# Interface mutations in a nanobody designed against a Paracoccus cupin protein

The target was the (S)-ureidoglycine aminohydrolase cupin domain-containing protein of Paracoccus seriniphilus, of which the sequence may represent one domain.

Target sequence: MSLLKKIDLSEAGDPVPSKCAPEKLIAGDPDFLTWAFDDTGDGHIRTGIWEATPGENHSIKGEMFEFCHLLDGVIEVTEEGHDPRIFRKGDSFIMKPGYRGIWKTIETVRKIYVIVG

Starting nanobody (VHH, 121 residues): EVQLVESGGGLVQPGGSLRLSCAASGRTSLIQTFGWFRQAPGKGRELVASIDTYLDATYYPDSVEGRFTISRDNAKRMVYLQMNSLRAEDTAVYYCAADRDPDGFPPDYYWGQGTQVTVSS

Predicted starting complex, target first:
Amino acid sequence: MSLLKKIDLSEAGDPVPSKCAPEKLIAGDPDFLTWAFDDTGDGHIRTGIWEATPGENHSIKGEMFEFCHLLDGVIEVTEEGHDPRIFRKGDSFIMKPGYRGIWKTIETVRKIYVIVG
Amino acid sequence: EVQLVESGGGLVQPGGSLRLSCAASGRTSLIQTFGWFRQAPGKGRELVASIDTYLDATYYPDSVEGRFTISRDNAKRMVYLQMNSLRAEDTAVYYCAADRDPDGFPPDYYWGQGTQVTVSS
């Protein structure tokens, strides 16, 4: 059994659709899709691809860490108490435990993510 | 694990009030959202109130807004649903729910066992 996994949508199954939790929605009516590629340690490390259509919602990491690499789209991410930042295709960033901010999807975004926590 | 235990359900007359309680135990520090759902016979589960544990922001659908209030006592690890001006159509099993997943991902709810609320004359 191989311990090496390629992250490749052409080999992925169907995504799981979801909606923004209503108490976290700020604007729009975004649709989310999740392709969960791996779950190591019973949810401790989760890796996959995620997509969102335009909309604006709170982004709160609690005790979790999240790495993001954008495959496509345009987002504006605003950490509480900080200026907004734009991220685009090819950009990578992290949200560390305790992070609170606003995620605004300007153009449908697709990302590779790793969540730890 | 998170374990949720509901209480406070019962039989009440139309126009009456009930307060439901949900005791949370286990790894509750990871929970981002608590909610109350209800399920009437032959129907799917319906969200009737939710609260974000970091923002203290709440949500209610139109069917219960102004009549239902969700609240929490973090120190006691309790979530409450105050139900006022109850109607026959509020009759259902009420479930406490907790979601650990971060924003934007499919919810992964922990569920309680449910408590019956019956509104009849």

Residues were numbered sequentially along each chain. The target site comprised a helical segment (P22, E23, K24), strands bearing W50, H58, I60, E66, K111, Y113 and I115, and loop residues including K61 to M64. All structures and binding outcomes were computed rather than measured. Each mutant was made from and compared with the best design so far, termed the reference.

## D52F/A57I/F105Y

In the starting binder, D52 formed a salt bridge with target K24, A57 grazed target E23, and F105 lay against target T34, W50, Y113 and I115. According to the model, D52F/A57I/F105Y likely enhanced binding, and it became the reference.

F52 packed against target E23, K24, H58 and I60, and I57 against E23 and H58. Y105 retained most of the ring packing and added hydrogen bonds to target E66 and K111. Broader CDR2 packing and the new hydroxyl may both have contributed.

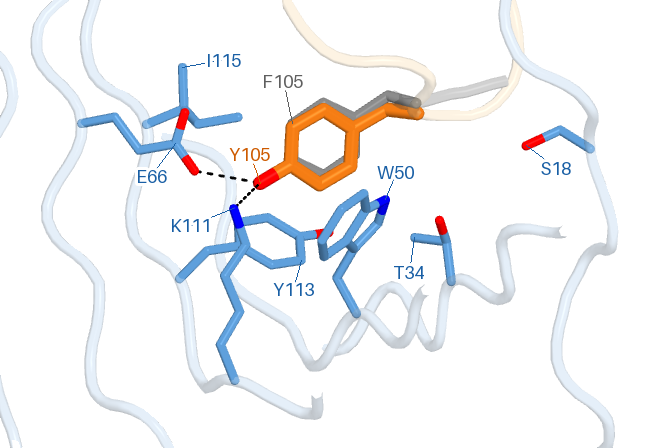
F105Y near target W50, E66, K111 and Y113, with the old side chain gray, the new one orange and target residues blue. The close-ups each come from a single predicted structure, whose polar contacts are dashed; only those that persist from model to model count as bonds in the text.

## L55A/Y59F

In CDR2, L55 rested on target H58 and I60, and Y59 on target P22 and E23. For L55A/Y59F, the predicted outcome was a decline in binding.

The pose shifted, A55 made no stable contact, and F59 kept only target P22. Shortening the leucine probably removed useful hydrophobic packing, although the lost hydroxyl could also have mattered.

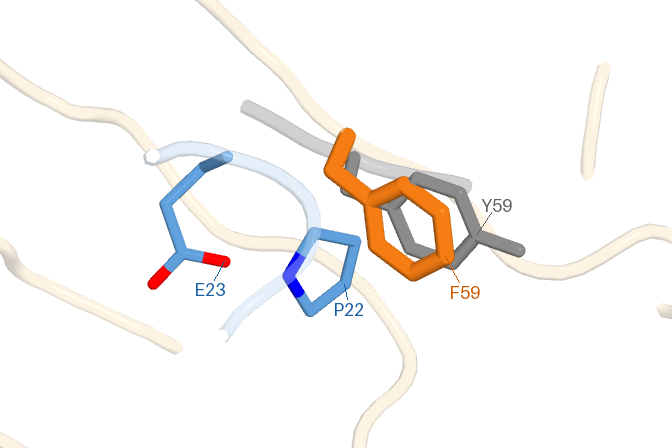
Y59F beside target P22 and E23.

## Q32F/Y105K

Binder Q32 hydrogen-bonded to target K24 and the I60 backbone, while Y105 bonded to target E66 and K111. Q32F/Y105K left predicted binding about unchanged and was not retained.

Binder F32 packed against target K61 and M64, and K105 against target T34, W50 and Y113. The new ring and lysine's aliphatic stem may have compensated for the lost hydrogen bonds.

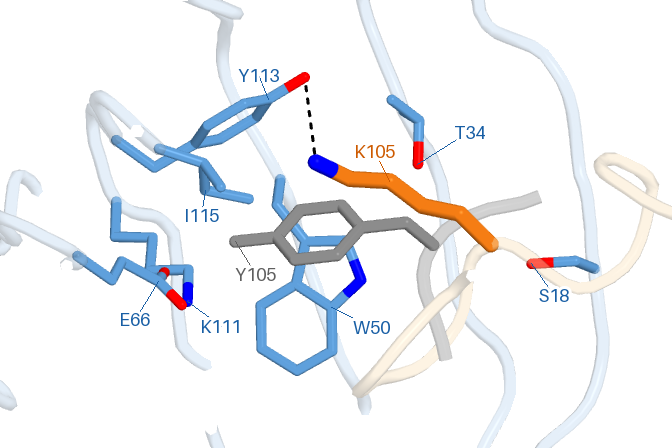
Y105K among target T34, W50, E66 and Y113.

## L55F/Y59M/D101T

Binder L55 contacted target H58 and I60, Y59 contacted target P22 and E23, and D101 made a salt bridge to target R46 and a backbone hydrogen bond to K24. Introducing L55F/Y59M/D101T gave a decline in modelled binding.

F55 kept only target I60, M59 kept only target P22, and T101 hydrogen-bonded to target R46. Binder T33 and S50 lost their hydrogen bonds to target E23, suggesting a looser hold on the helix.

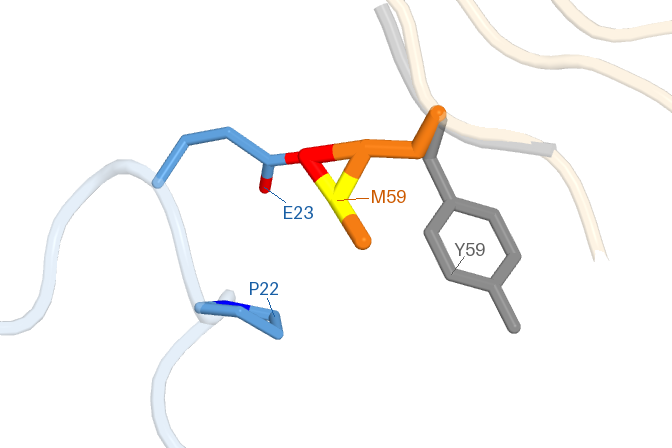
Y59M near target P22 and E23, with the old binder laid onto the new pose.

## F52P/D103G

Binder F52 packed against target E23, K24, H58 and I60, while D103 hydrogen-bonded to target S59 and paired with K61. The model indicated that F52P/D103G likely diminished binding greatly.

No reliable pose emerged. Proline may have distorted CDR2 while removing its aromatic packing, and glycine may have loosened CDR3.

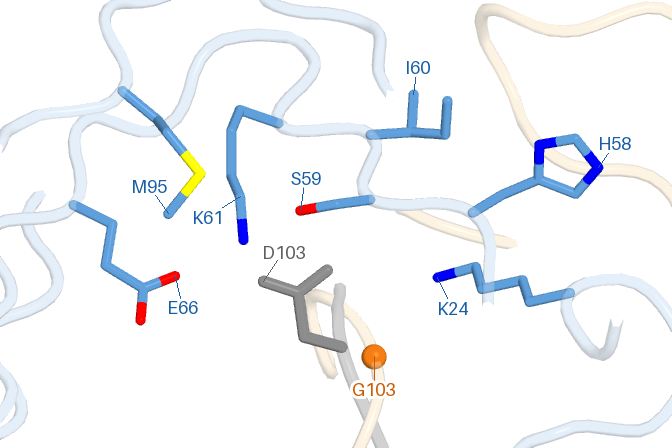
D103G with target K24, S59, K61 and E66.

## F52M/Y54W/Y59R

In CDR2, F52 lay between the target helix and H58 and I60, Y54 touched target I60 and G62, and Y59 touched target P22 and E23. The computed result of F52M/Y54W/Y59R was a large decline in binding.

The binder could not be placed with confidence, so no contacts explained the loss. Replacing these aromatic residues together plausibly spoiled the loop's fit.

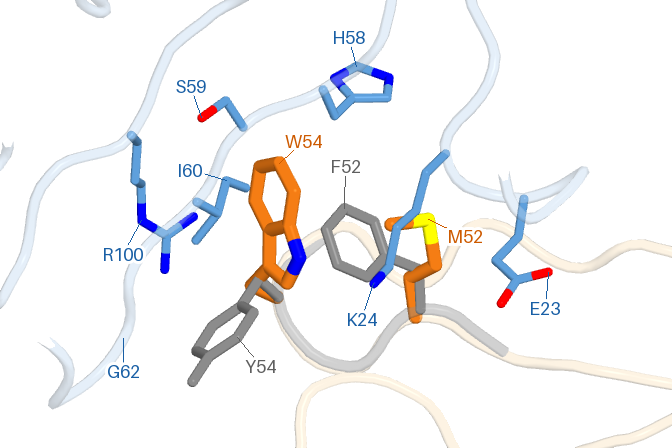
F52M and Y54W laid onto the earlier pose, near target K24, H58, I60 and G62.

## P102L/D103E

In CDR3, P102 rested on target M64, and D103 engaged target S59 and K61. P102L/D103E left expected binding essentially as it was, and the reference stood.

L102 touched target K61, M64 and I115. The longer E103 changed partners, forming a salt bridge with target K24 and a hydrogen bond to the A21 backbone. The exchanged interactions were apparently of similar value.

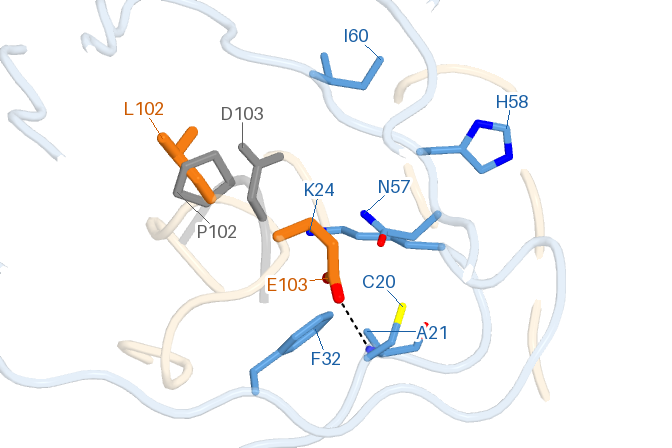
D103E and P102L with target C20, A21, K24 and N57.

## T33V/S50D/Y54L

Binder T33 and S50 both hydrogen-bonded to target E23, and Y54 lay on target I60 and G62. Introducing T33V/S50D/Y54L produced a steep fall in predicted binding.

The pose was uncertain. Valine lacks a hydroxyl, and aspartate would put a negative charge beside target E23, so disrupted recognition of that glutamate was a plausible cause, alongside loss of the Y54 ring.

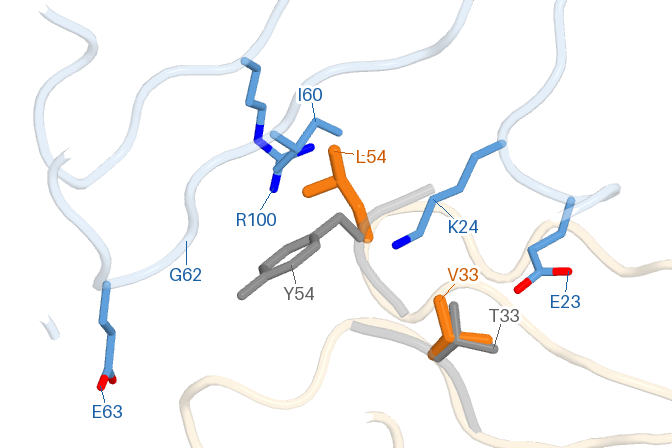
Y54L and T33V laid onto the earlier pose, near target E23, I60 and G62.

## F52I/G104Y

Binder F52 contacted target E23, K24, H58 and I60, whereas G104 only brushed target S18, F32 and W50. By the model's estimate, F52I/G104Y likely had little effect on binding, and it was not kept.

I52 preserved the packing except with target H58, and Y104 merely grazed target T34 and I115. A branched hydrophobic residue thus seemed adequate at position 52, while the added ring found little to engage.

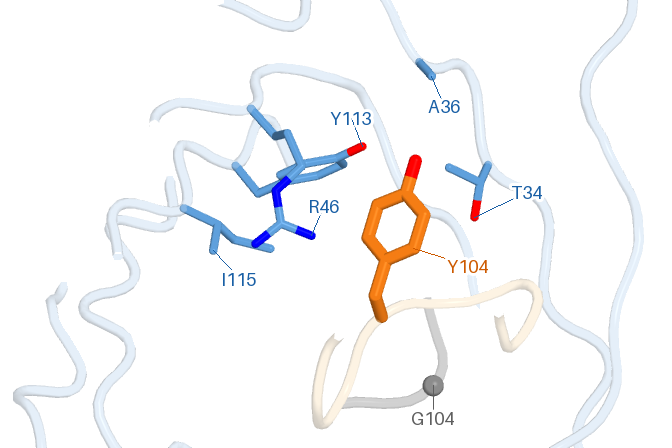
G104Y near target T34 and I115, with the old binder laid onto the new pose.

## S29R/P106D

S29 in CDR1 hydrogen-bonded to target E63, and P106 in CDR3 packed against target V16 and T34. With S29R/P106D, the predicted outcome was improved binding, and both mutations were carried forward.

R29 formed a salt bridge with target E63, while D106 made only marginal contact with target R46. The new charge pair was the most visible explanation, but neither mutation was tested alone.

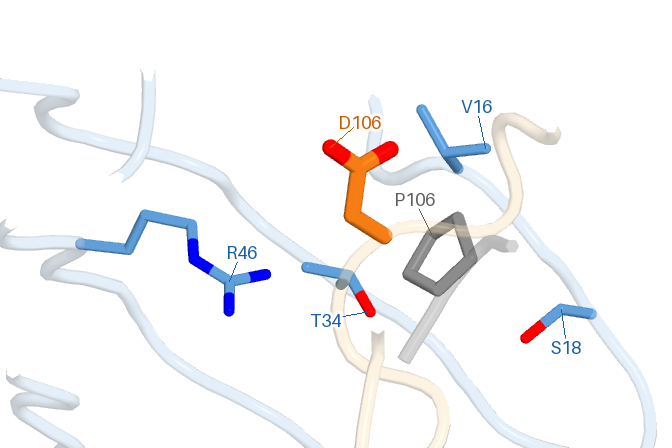
P106D with target V16, S18, T34 and R46.

## P102L/Y105L

Binder P102 packed against target M64 and I115, and Y105 lay on target W50, Y113 and I115 while hydrogen-bonding to T34, E66 and K111. P102L/Y105L sharply weakened modelled binding.

Both leucines retained hydrophobic contacts, but the hydrogen bonds of Y105 disappeared, as did one from the P102 backbone to target K24. Because P102L had been tolerated alongside D103E, a purely nonpolar residue at position 105 was the likelier cause.

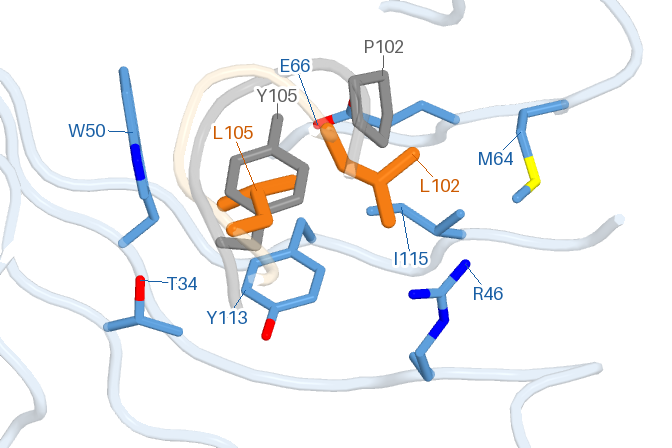
Y105L and P102L among target W50, M64, E66, Y113 and I115.

## Y59F/G104F

Binder Y59 rested on target P22 and E23, and the G104 backbone hydrogen-bonded to target T34. Introducing Y59F/G104F brought a decline in predicted binding.

F59 kept both partners, while F104 lost the backbone bond and packed against target C20, K24 and F32. Binder D101 also lost its bond to target K24. Rearrangement of CDR3, or the missing Y59 hydroxyl, may have outweighed the added packing.

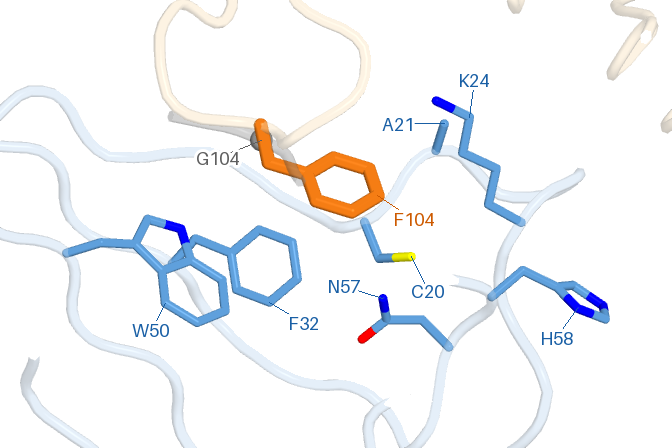
G104F near target C20, K24, F32 and W50.

## R100S/D101N/D103N

Binder R100 touched target G43 and lay near the like-charged R46. The D101 backbone bonded to target K24, and D103 engaged target S59 and K61 close to E66. The model suggested that R100S/D101N/D103N likely diminished binding.

S100 had no persistent contact, N101 grazed target R46, and N103 grazed target I60 and K61. Neutralizing the loop removed repulsions, but apparently at a greater cost in polar bonds.

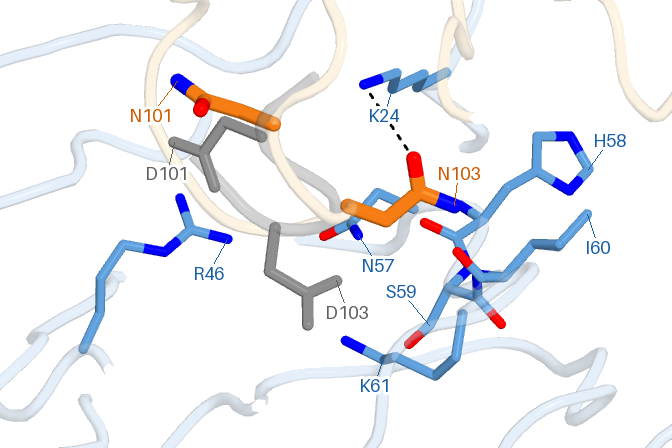
D103N and D101N with target K24, R46, S59 and K61.

## L30D/D99N

L30 in CDR1 packed against target E63 and M64, while D99 in CDR3 had no stable target contact. The computed outcome of L30D/D99N was an improvement in binding, making it the reference.

D30 hydrogen-bonded to the backbone of target E63 despite their like charges, and binder Q32 gained packing against target K24. N99 remained out of contact. The backbone bond may have helped, but the contacts explained the gain only partly.

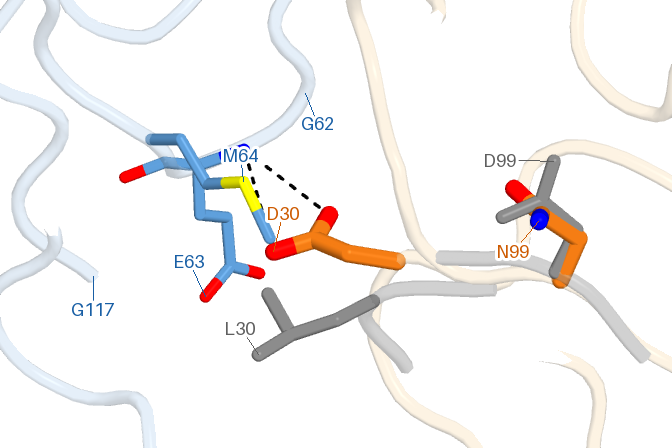
L30D and D99N with target G62, E63, M64 and G117.

## S50Y/F52Y

Binder S50 hydrogen-bonded to target E23, and F52 packed against target E23, K24, H58 and I60. S50Y/F52Y greatly weakened predicted binding.

No dependable pose was found. Tyrosine may have been too large for position 50, or the added hydroxyl at position 52 poorly accommodated.

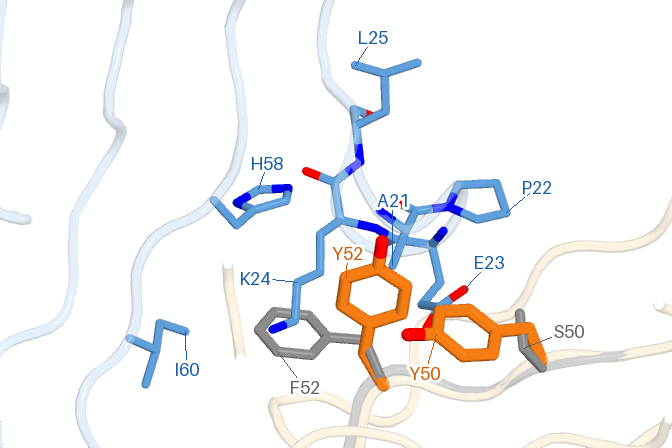
F52Y and S50Y laid onto the earlier pose, near target P22, E23, K24 and H58.

## Y54W/L55M

Binder Y54 lay on target I60 and G62, with a backbone hydrogen bond to target R100, and L55 contacted target H58 and I60. Introducing Y54W/L55M led to a large drop in expected binding.

W54 packed against target I60, E80 and R100 without the backbone bond, and M55 scarcely reached target H58. The larger ring and more flexible neighbor probably fitted this surface less closely.

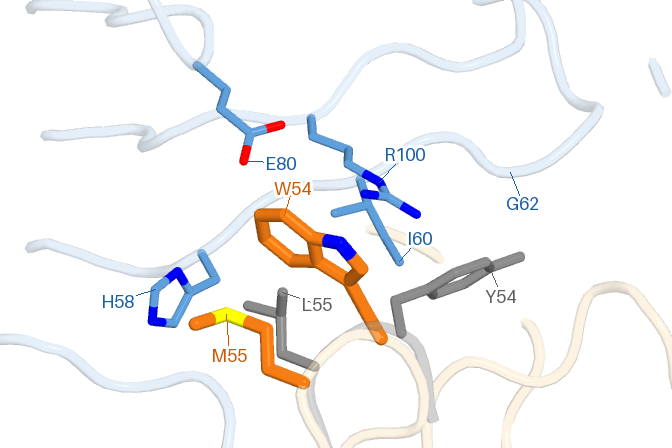
Y54W and L55M with target H58, I60, G62, E80 and R100.

## R100W/Y105W

Binder R100 only brushed target M64, whereas Y105 combined ring packing with hydrogen bonds to target E66 and K111. In the model, R100W/Y105W likely reduced binding.

W100 remained peripheral. W105 packed against target F32, T34, W50 and Y113 and made a backbone bond to S18, but no longer engaged E66 or K111. Extra aromatic surface apparently did not replace the tyrosine hydroxyl.

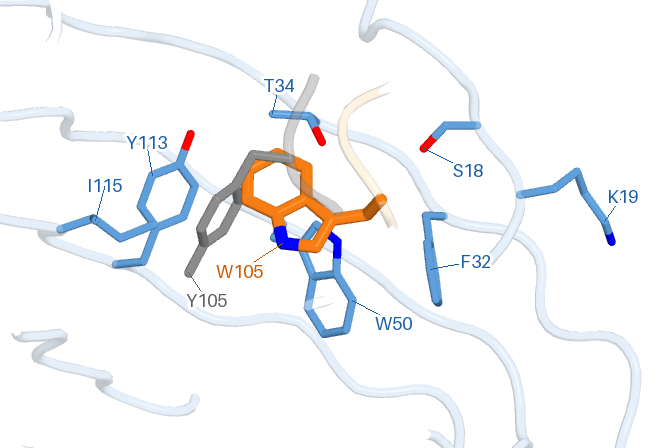
Y105W near target S18, F32, W50 and Y113, with the old binder laid onto the new pose.

## R27Q/D101S

R27 in CDR1 made no lasting target contact, and the binder's D101 backbone bonded to target K24. For R27Q/D101S, the modelled outcome was a decline in binding.

Q27 stayed out of contact and S101 kept the backbone bond, so the contacts did not account for the result.

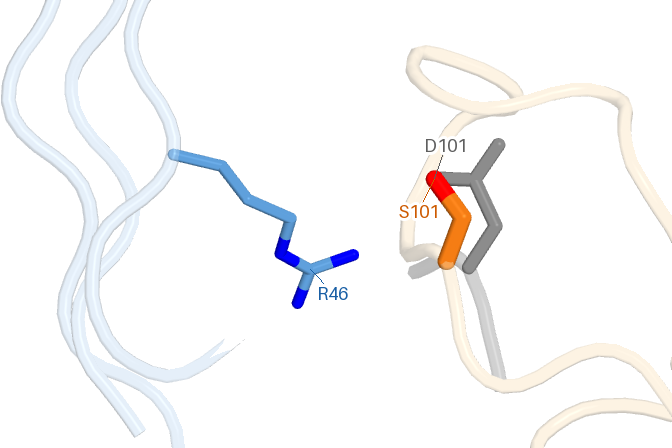
D101S beside target R46.

## T33S/D103S

Binder T33 hydrogen-bonded to target E23, while D103 bonded to target S59 and K61 but lay near the negatively charged E66. T33S/D103S strengthened predicted binding and became the reference.

S33 preserved the bond to target E23, and S103 hydrogen-bonded to target K61 and E66. Binder P102 and P107 gained packing against target I115 and V16, respectively. Turning a repulsion into a hydrogen bond plausibly helped, although the contribution of T33S was not separated.

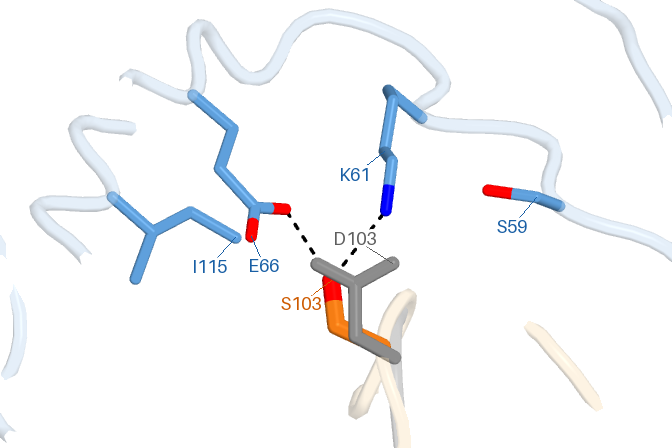
D103S among target S59, K61, E66 and I115.

## Final design and interface preferences

The best design carried S29R/L30D/T33S/D52F/A57I/D99N/D103S/F105Y/P106D. It was predicted to bind far better than the starting nanobody, with a confidently modelled interface.

Final sequence: EVQLVESGGGLVQPGGSLRLSCAASGRTRDIQSFGWFRQAPGKGRELVASIFTYLDITYYPDSVEGRFTISRDNAKRMVYLQMNSLRAEDTAVYYCAANRDPSGYDPDYYWGQGTQVTVSS

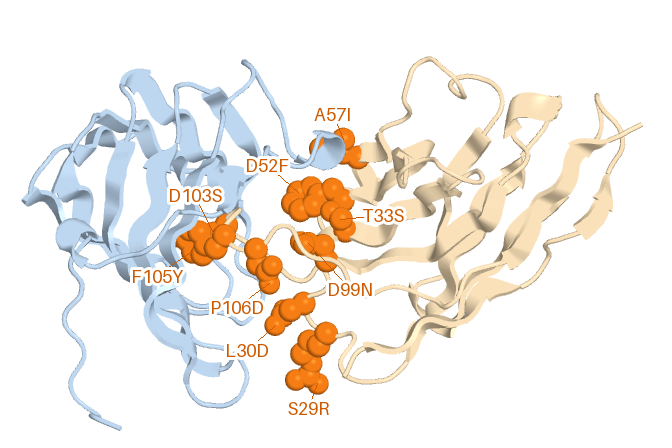
The final complex, with the target pale blue, the binder pale orange and side chains differing from the start as orange spheres.

Because mutations were always combined, preferences at single positions remained inferences. In CDR3, the predictions favored tyrosine at 105, packing against target W50, Y113 and I115 while bonding to E66 and K111, together with a small hydroxyl residue at 103 and retained D101. In CDR2, they favored hydrophobic side chains at 52, 55 and 57 over target H58 and I60, with tyrosines kept at 54 and 59. Target E23 was best served by small hydrogen-bond donors at binder positions 33 and 50, and target E63 by arginine at 29 and an acceptor for its backbone at 30.

The predictions disfavored combinations that placed bulk or negative charge at binder position 50, proline, methionine or tyrosine at 52, or leucine or tryptophan at 105, as well as those that replaced Y54, L55, Y59 or D101.